The starting design was a 72-residue helical minibinder, modelled against a DUF6973 domain-containing protein from Flavobacteriaceae.

The binder began as: MKTLLEKLIEQYLKDAEEDKKRPFFSAEQNKKNVFANLPEDATPKERLIRFLLLAIFYSLGVTPEEFKEIVK

The target sequence was: MSVWRLIKTLNWKQVTSLARLFAARPLMLYPTARATVKCMAICNRLYPGKHQGNGPENAFRHALWNIAIARESMKWNKNDTHKALEWAKTITEWHEDFAPNPPLQHAMDMHNNATGRYLFTCWLEEGKAPGYRYITERLQACSRNSIAIRMPGDTEKAGNRLVHIENTER

Predicted starting complex, target first:
């Protein structure tokens, strides 16, 4: 693929929106980049070909991404947990705003994003200083216990647990 | 007083060293990492720039193989 073809296929509204977010918060560029690369590397290792679907592995990826953004951001904002979580919310909601997903998938992804931020908050309040090994182990357990949903409103019933869309028709 | 760029490079190098000490991936997986394809003489600044580009392209859905062709 040539650079010119790639340029023509980009969603330039999404790119300019992202550029404006980082122009307002330039110190967040590196930690967000590191979190994104780390999240994708972990998911590609653990769940190759599976985390792009609608199953528990996708729930794992969404939660992990939010936690990674917050964790890396804290290194650059004097360990301000609240600001790091708000930034994680901002960036992941930007991503979901530009995703051409059906309402059910959008609701799932928004819920799992929020659940990831919730779990990280709980671990910090428990006095943990979680590294990626701890985060991965905890999220794999949460992902295995995720709740199947069929309608956007089902996320309200999931509480603080991850959700996924049932792939099997019955 | 350190510039923002110098602070970024220092943190990138610190994180890279920490990743070596606590590897999440096997040696074979690390060799398949896009960063393993940098020129031998790449400076820390060049490594950081390619890292930021990789993150941007991952967020846009570009595969590692497509990324390698873009940055050739």
């Amino acid at each position: 693929m040539s650079v010119w073809r790639l340029i023509k296929t980009l969603n330039w509204k999404q790119v300019t929106s992202l550029a404006r977010l980082f122009a307002a918060r330039p110190l967040m560029l590196y930690p967000t980049a590191r979190a994104t690369v780390k999240c994708m590397a972990i998911c590609n290792r653990l769940y190759p070909g599976k985390h792009q679907g609608n199953g528990p592995e996708n729930a794992f990826r969404h939660a992990l991404w939010n936690i990674a953004i917050a964790r890396e951001s804290m290194k650059w904002n004097k360990n301000d947990t609240h600001k790091a979580l708000e930034w994680a919310k901002t960036i992941t909601e930007w991503h979901e705003d530009f995703a051409p997903n059906p309402p059910l998938q959008h609701a799932m992804d928004m819920h799992n994003n929020a659940t990831g931020r919730y779990l990280f908050t709980c671990w910090l309040e428990e006095g943990k200083a979680p590294g990626y090994r701890y985060i991965t182990e905890r999220l794999q357990a949460c992902s295995r216990n995720s709740i199947a949903i069929r309608m956007p409103g089902d996320t309200e019933k999931a509480g603080n647990r991850l959700v996924h869309i049932e792939n099997t028709e019955r | 007083m350190k510039t923002l760029l110098e602070k970024l490079i220092e943190q990138y190098l610190k994180d890279a060293e920490e990743d070596k000490k606590r590897p999440f991936f096997s040696a074979e997986q690390n060799k398949k990492n896009v960063f393993a394809n940098l020129p031998e003489d790449a400076t820390p600044k060049e490594r950081l720039i390619r890292f930021l580009l990789l993150a941007i392209f991952y967020s846009l859905g570009v595969t590692p193989e497509e990324f390698k062709e873009i940055v050739k």

The binder's first helix lay against target Tyr30 and Trp76, with its Asp15 and Asp19 facing a basic patch formed by target Arg34, Lys38 and Lys75. A loop set binder Phe24 and Phe25 beside target Ile42, and the third helix covered a largely nonpolar surface around target Ala33 and Val37.

All structures and binding outcomes here were computed, with no measurements behind them. Each design was compared with the baseline, meaning the best design up to that point.

Once S59M was in place, the binder was predicted to bind the target far more tightly. Binder Ser59, on the third helix, had only grazed target His95, whereas methionine reached target Phe22, Thr32, Trp65 and Trp94. Its long, flexible side chain probably filled an aromatic pocket that a small polar serine left vacant. This design became the baseline.

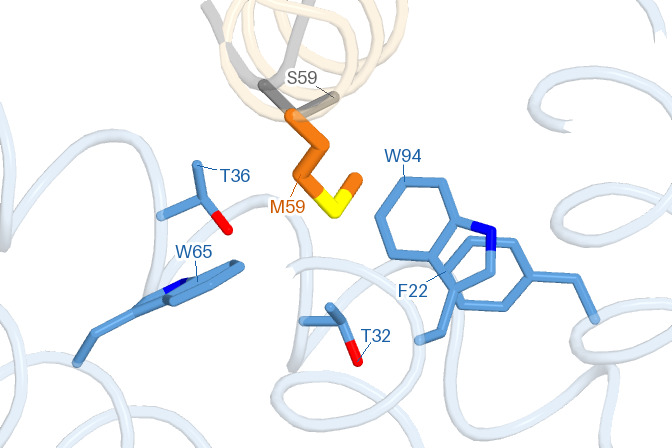
S59M beside target Phe22, Thr32, Trp65 and Trp94, with the old side chain gray, the new one orange and target residues blue. Dashes in these pictures mark polar contacts in a single prediction; the text follows the consensus of the predictions, so the two can differ.

L4R and D15R, together on the first helix, appeared to impair predicted binding severely. Binder Leu4 had rested on target Leu27, while Arg4 found no lasting partner. Binder Asp15 had hydrogen-bonded to target Tyr30 and formed a salt bridge with Arg34; arginine gave up both and leaned on target Tyr30 and Trp76. The binder also shifted on the target. Either substitution could have contributed, and neither was kept.

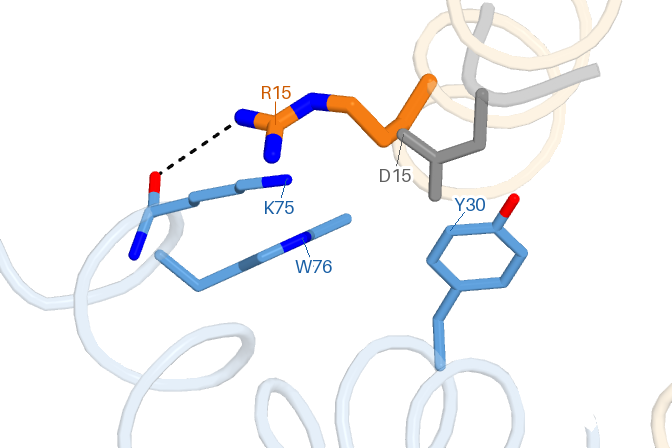
D15R near target Tyr30, Lys75 and Trp76, with the old binder overlaid on the new pose.

The R22E variant gained predicted affinity. In the binder's loop, Arg22 had made no stable contact, and glutamate just brushed target Lys38, Tyr132 and Arg133. A negative charge plausibly suited those basic neighbours better, since charges act even at a distance. Binder Phe24 also picked up target Leu46, and R22E was carried forward.

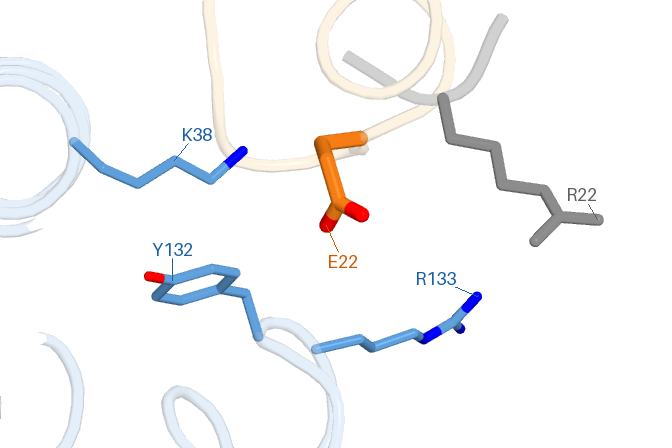
R22E with target Lys38, Tyr132 and Arg133.

With M59L and E66Q introduced, the binder was expected to bind more loosely. Leucine retained target Phe22, Trp65 and Trp94 and added Leu18, but lost Thr32 and Thr36, both touched by methionine in the baseline. Binder position 66, on the fourth helix, had no steady partner either way. Branched leucine may have fitted the pocket less well, though it was never tested alone. The baseline stood.

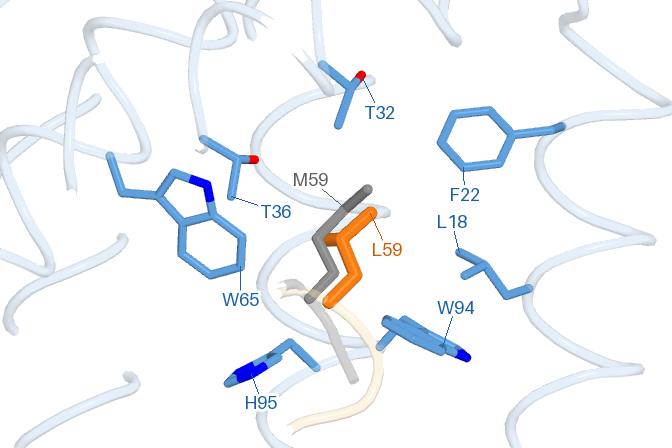
M59L among target Leu18, Phe22, Thr32, Thr36, Trp65 and Trp94.

D15R alone appeared to weaken modelled binding. Again the hydrogen bond to target Tyr30 and the bridge to Arg34 vanished, and binder Leu8 and Gln11 came off that tyrosine. A new hydrogen bond to the backbone of target Lys75 apparently could not make up for placing a positive charge in a basic patch. The binder kept Asp15.

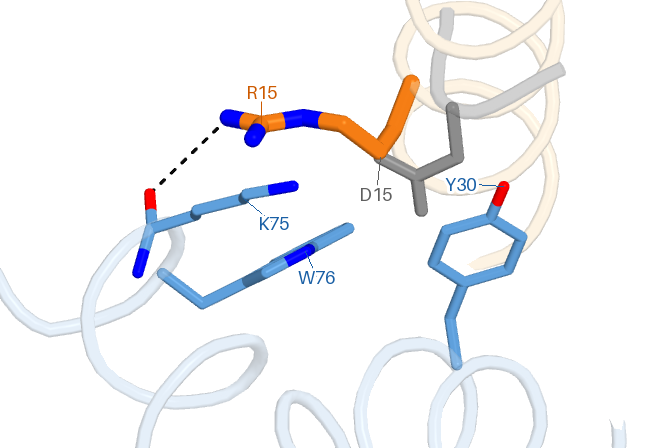
D15R beside target Tyr30, Lys75 and Trp76, with the old binder superimposed on the new pose.

The F51E variant lost computed affinity. From the third helix, Phe51 had spread across target Tyr30, Ala33, Arg34 and Val37, and glutamate held only Val37. Trading a broad ring for a carboxylate likely cost packing and put a water-loving group on a greasy surface. The substitution was dropped.

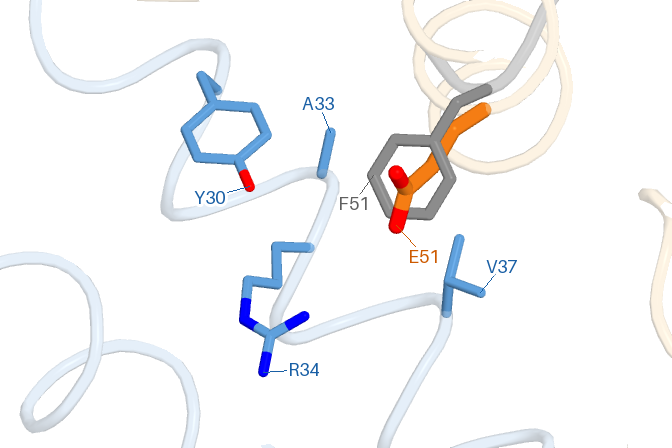
F51E facing target Tyr30, Ala33, Arg34 and Val37.

Once K7W was made, the binder was predicted to bind about as before. On the first helix, Lys7 had skimmed target Trp76, and tryptophan settled against it, while binder Met59 lost target Thr36. The added aromatic contact brought no clear benefit, so Lys7 stayed in the binder.

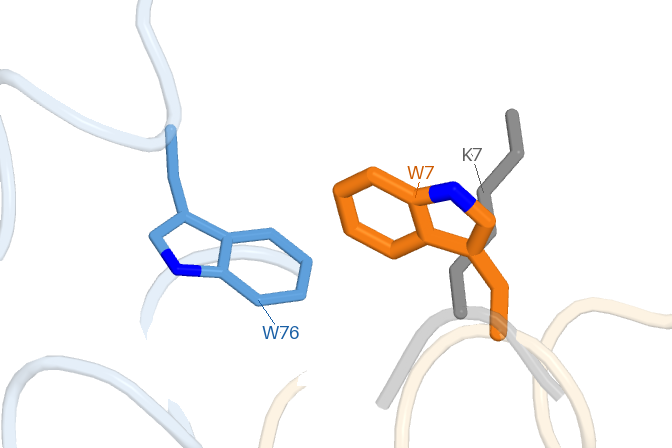
K7W next to target Trp76.

D15M appeared to impair binding in the prediction. Methionine still touched target Tyr30, but without aspartate's hydrogen bond or its bridge to target Arg34. The binder moved, and its Asp19 parted from target Lys38. Since a neutral replacement suffered as well as a positive one, aspartate's polar bonds probably mattered in themselves. The baseline was unchanged.

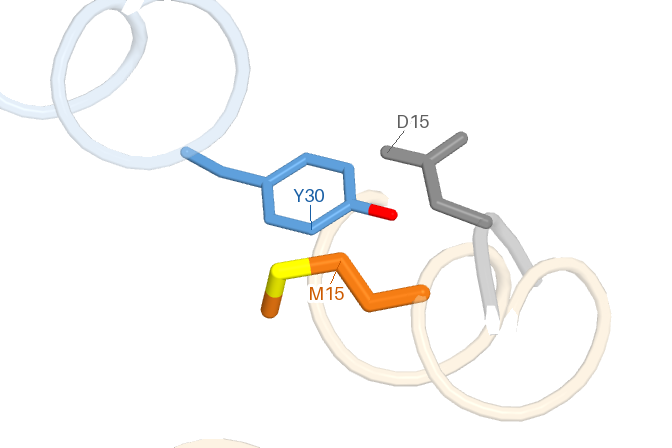
D15M and target Tyr30, with the old binder laid over the new pose.

The A55L variant lost a great deal of predicted affinity. Ala55, on the third helix, had sat against target Ala33. Leucine reached target Thr32 and Thr36 as well, but binder Met59 lost target Phe22 and Thr32, and binder Tyr58 lost target Met40. The extra bulk seems to have crowded its neighbours out of place, and alanine was retained.

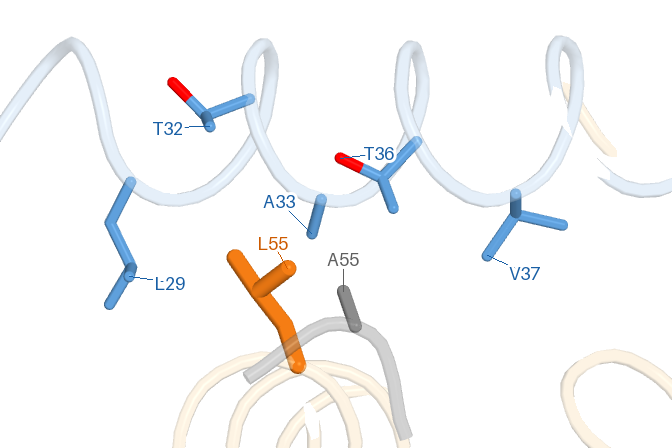
A55L among target Leu29, Thr32, Ala33, Thr36 and Val37.

With F51Y in place, modelled binding stayed much the same. Tyrosine no longer contacted target Ala33 but still covered Tyr30, Arg34 and Val37. Set beside the glutamate result, this suggested that either aromatic ring could supply the packing. Phenylalanine remained in the baseline.

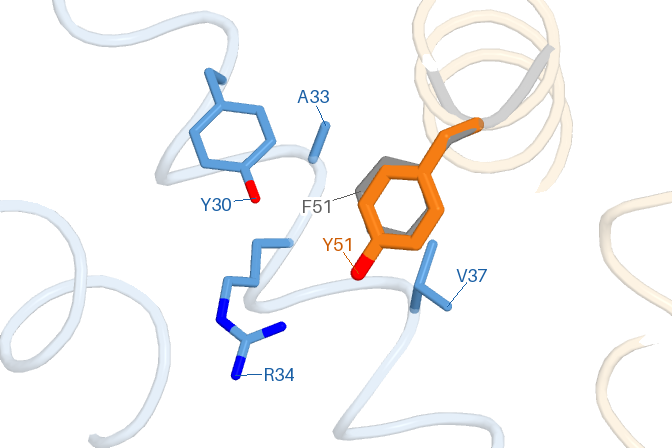
F51Y against target Tyr30, Ala33, Arg34 and Val37.

S26A with L60Y appeared to reduce predicted binding. In the binder's loop, alanine gave up serine's faint contact with target Arg45. On the third helix, tyrosine kept leucine's contacts with target Gln14 and Trp94 but lost Val15. The larger ring may have fitted poorly there, although the two effects could not be separated. Both substitutions were discarded.

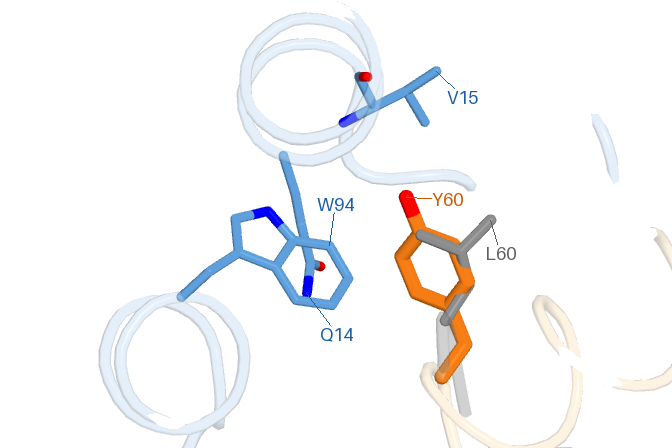
L60Y with target Gln14, Val15 and Trp94.

The variant combining D19E and F51E was computed to lose affinity. Binder Asp19 had bridged target Arg34 and Lys38, while the longer glutamate held only Lys38. Binder Glu51 now paired with target Arg34, yet kept only Val37 of the ring's packing partners. A new salt bridge apparently did not repay these losses, and the baseline held.

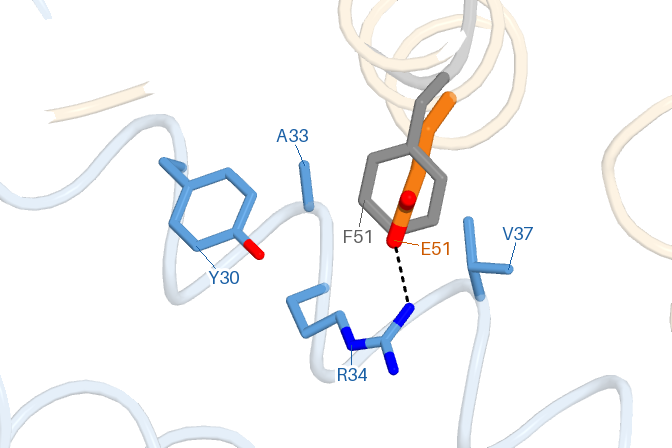
F51E near target Tyr30, Ala33, Arg34 and Val37.

Once F24Y was introduced, the binder was expected to hold the target about as tightly. In the loop, both rings lay on target Ile42, Leu46 and Thr136, so the hydroxyl seemed to add little. It was not carried forward.

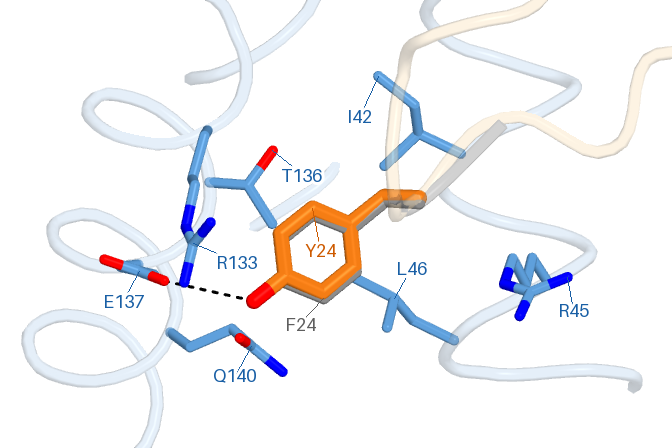
F24Y beside target Ile42, Leu46 and Thr136.

S26D with L54Y appeared to improve predicted binding. Binder Asp26, like serine, only grazed target Arg45, though its charge may have suited that neighbour. On the third helix, Leu54 had touched target Val37, and tyrosine extended to Met40 too. Binder Met59 meanwhile exchanged target Phe22 and Trp65 for Ile91. Wider packing or better charge matching could explain the gain, and both substitutions entered the baseline.

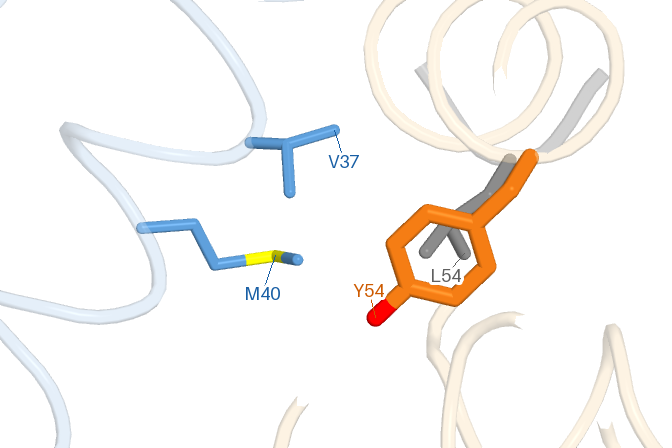
L54Y with target Val37 and Met40.

The E18K variant roughly kept the baseline's predicted affinity. Glu18, on the first helix, had no regular partner, and lysine brought a like charge near target Lys75. Binder Asp15 lost its bridge to that residue while binder Glu22 gained one to target Lys38, so the effects perhaps cancelled. The substitution was left out.

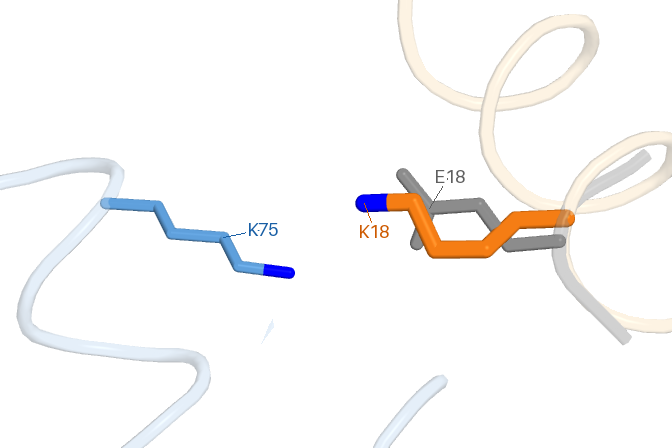
E18K near target Lys75.

With F24D made, the binder was predicted to bind much as before. The ring had contacted target Ile42, Leu46, Arg133, Thr136 and Glu137. Aspartate instead formed a salt bridge with target Lys38 and lay against Ala41, Ile42 and Arg45, while binder Glu22 paired with target Arg133. The loop seemingly traded nonpolar packing for charge pairing, and the baseline stayed.

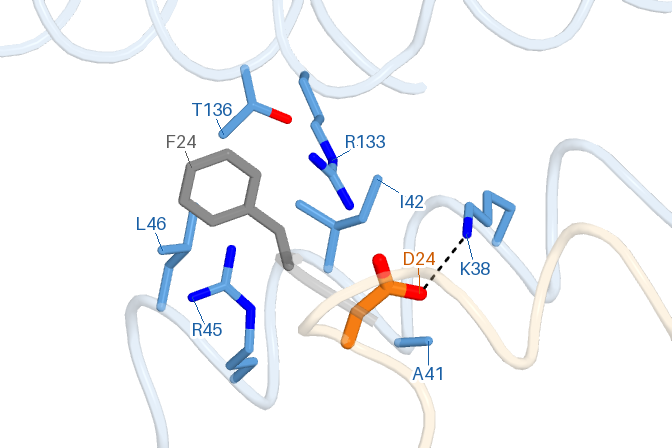
F24D among target Lys38, Ala41, Ile42, Arg45, Leu46 and Arg133.

The best design overall therefore carried R22E, S26D, L54Y and S59M, and was predicted to bind far better than the start.

Its sequence was: MKTLLEKLIEQYLKDAEEDKKEPFFDAEQNKKNVFANLPEDATPKERLIRFLLYAIFYMLGVTPEEFKEIVK

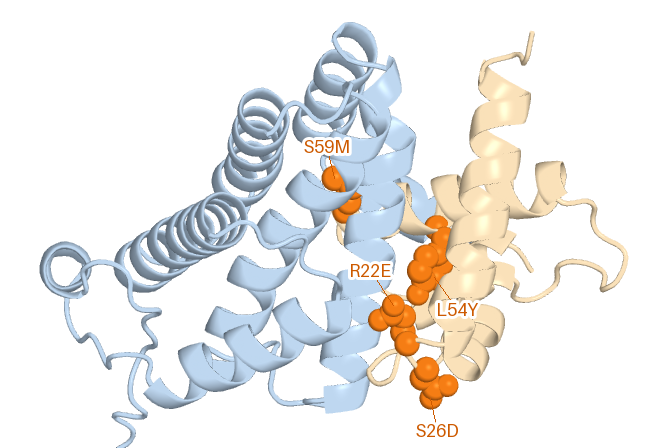
The final complex, with the target pale blue, the binder pale orange and side chains that differ from the start as orange spheres.

So what did this target want? The predictions favored a largely nonpolar face on the binder's third helix: methionine at 59 reaching toward target Trp94, an aromatic ring at 51 over target Tyr30 and Val37, and a small alanine at 55 against target Ala33. Tyrosine at binder position 54, leucine at 60 and aspartate at 26 had support only from paired substitutions.

Alongside that face, they favored acidic binder residues near the target's basic ones, especially Asp15, bonded to target Tyr30 and Arg34, and Glu22 in the binder's loop. Binder positions 7, 18 and 24 tolerated the changes tried. What the predictions argued against was replacing the binder's Asp15 with a positive or nonpolar residue, putting an acid at 51, or adding bulk at 55.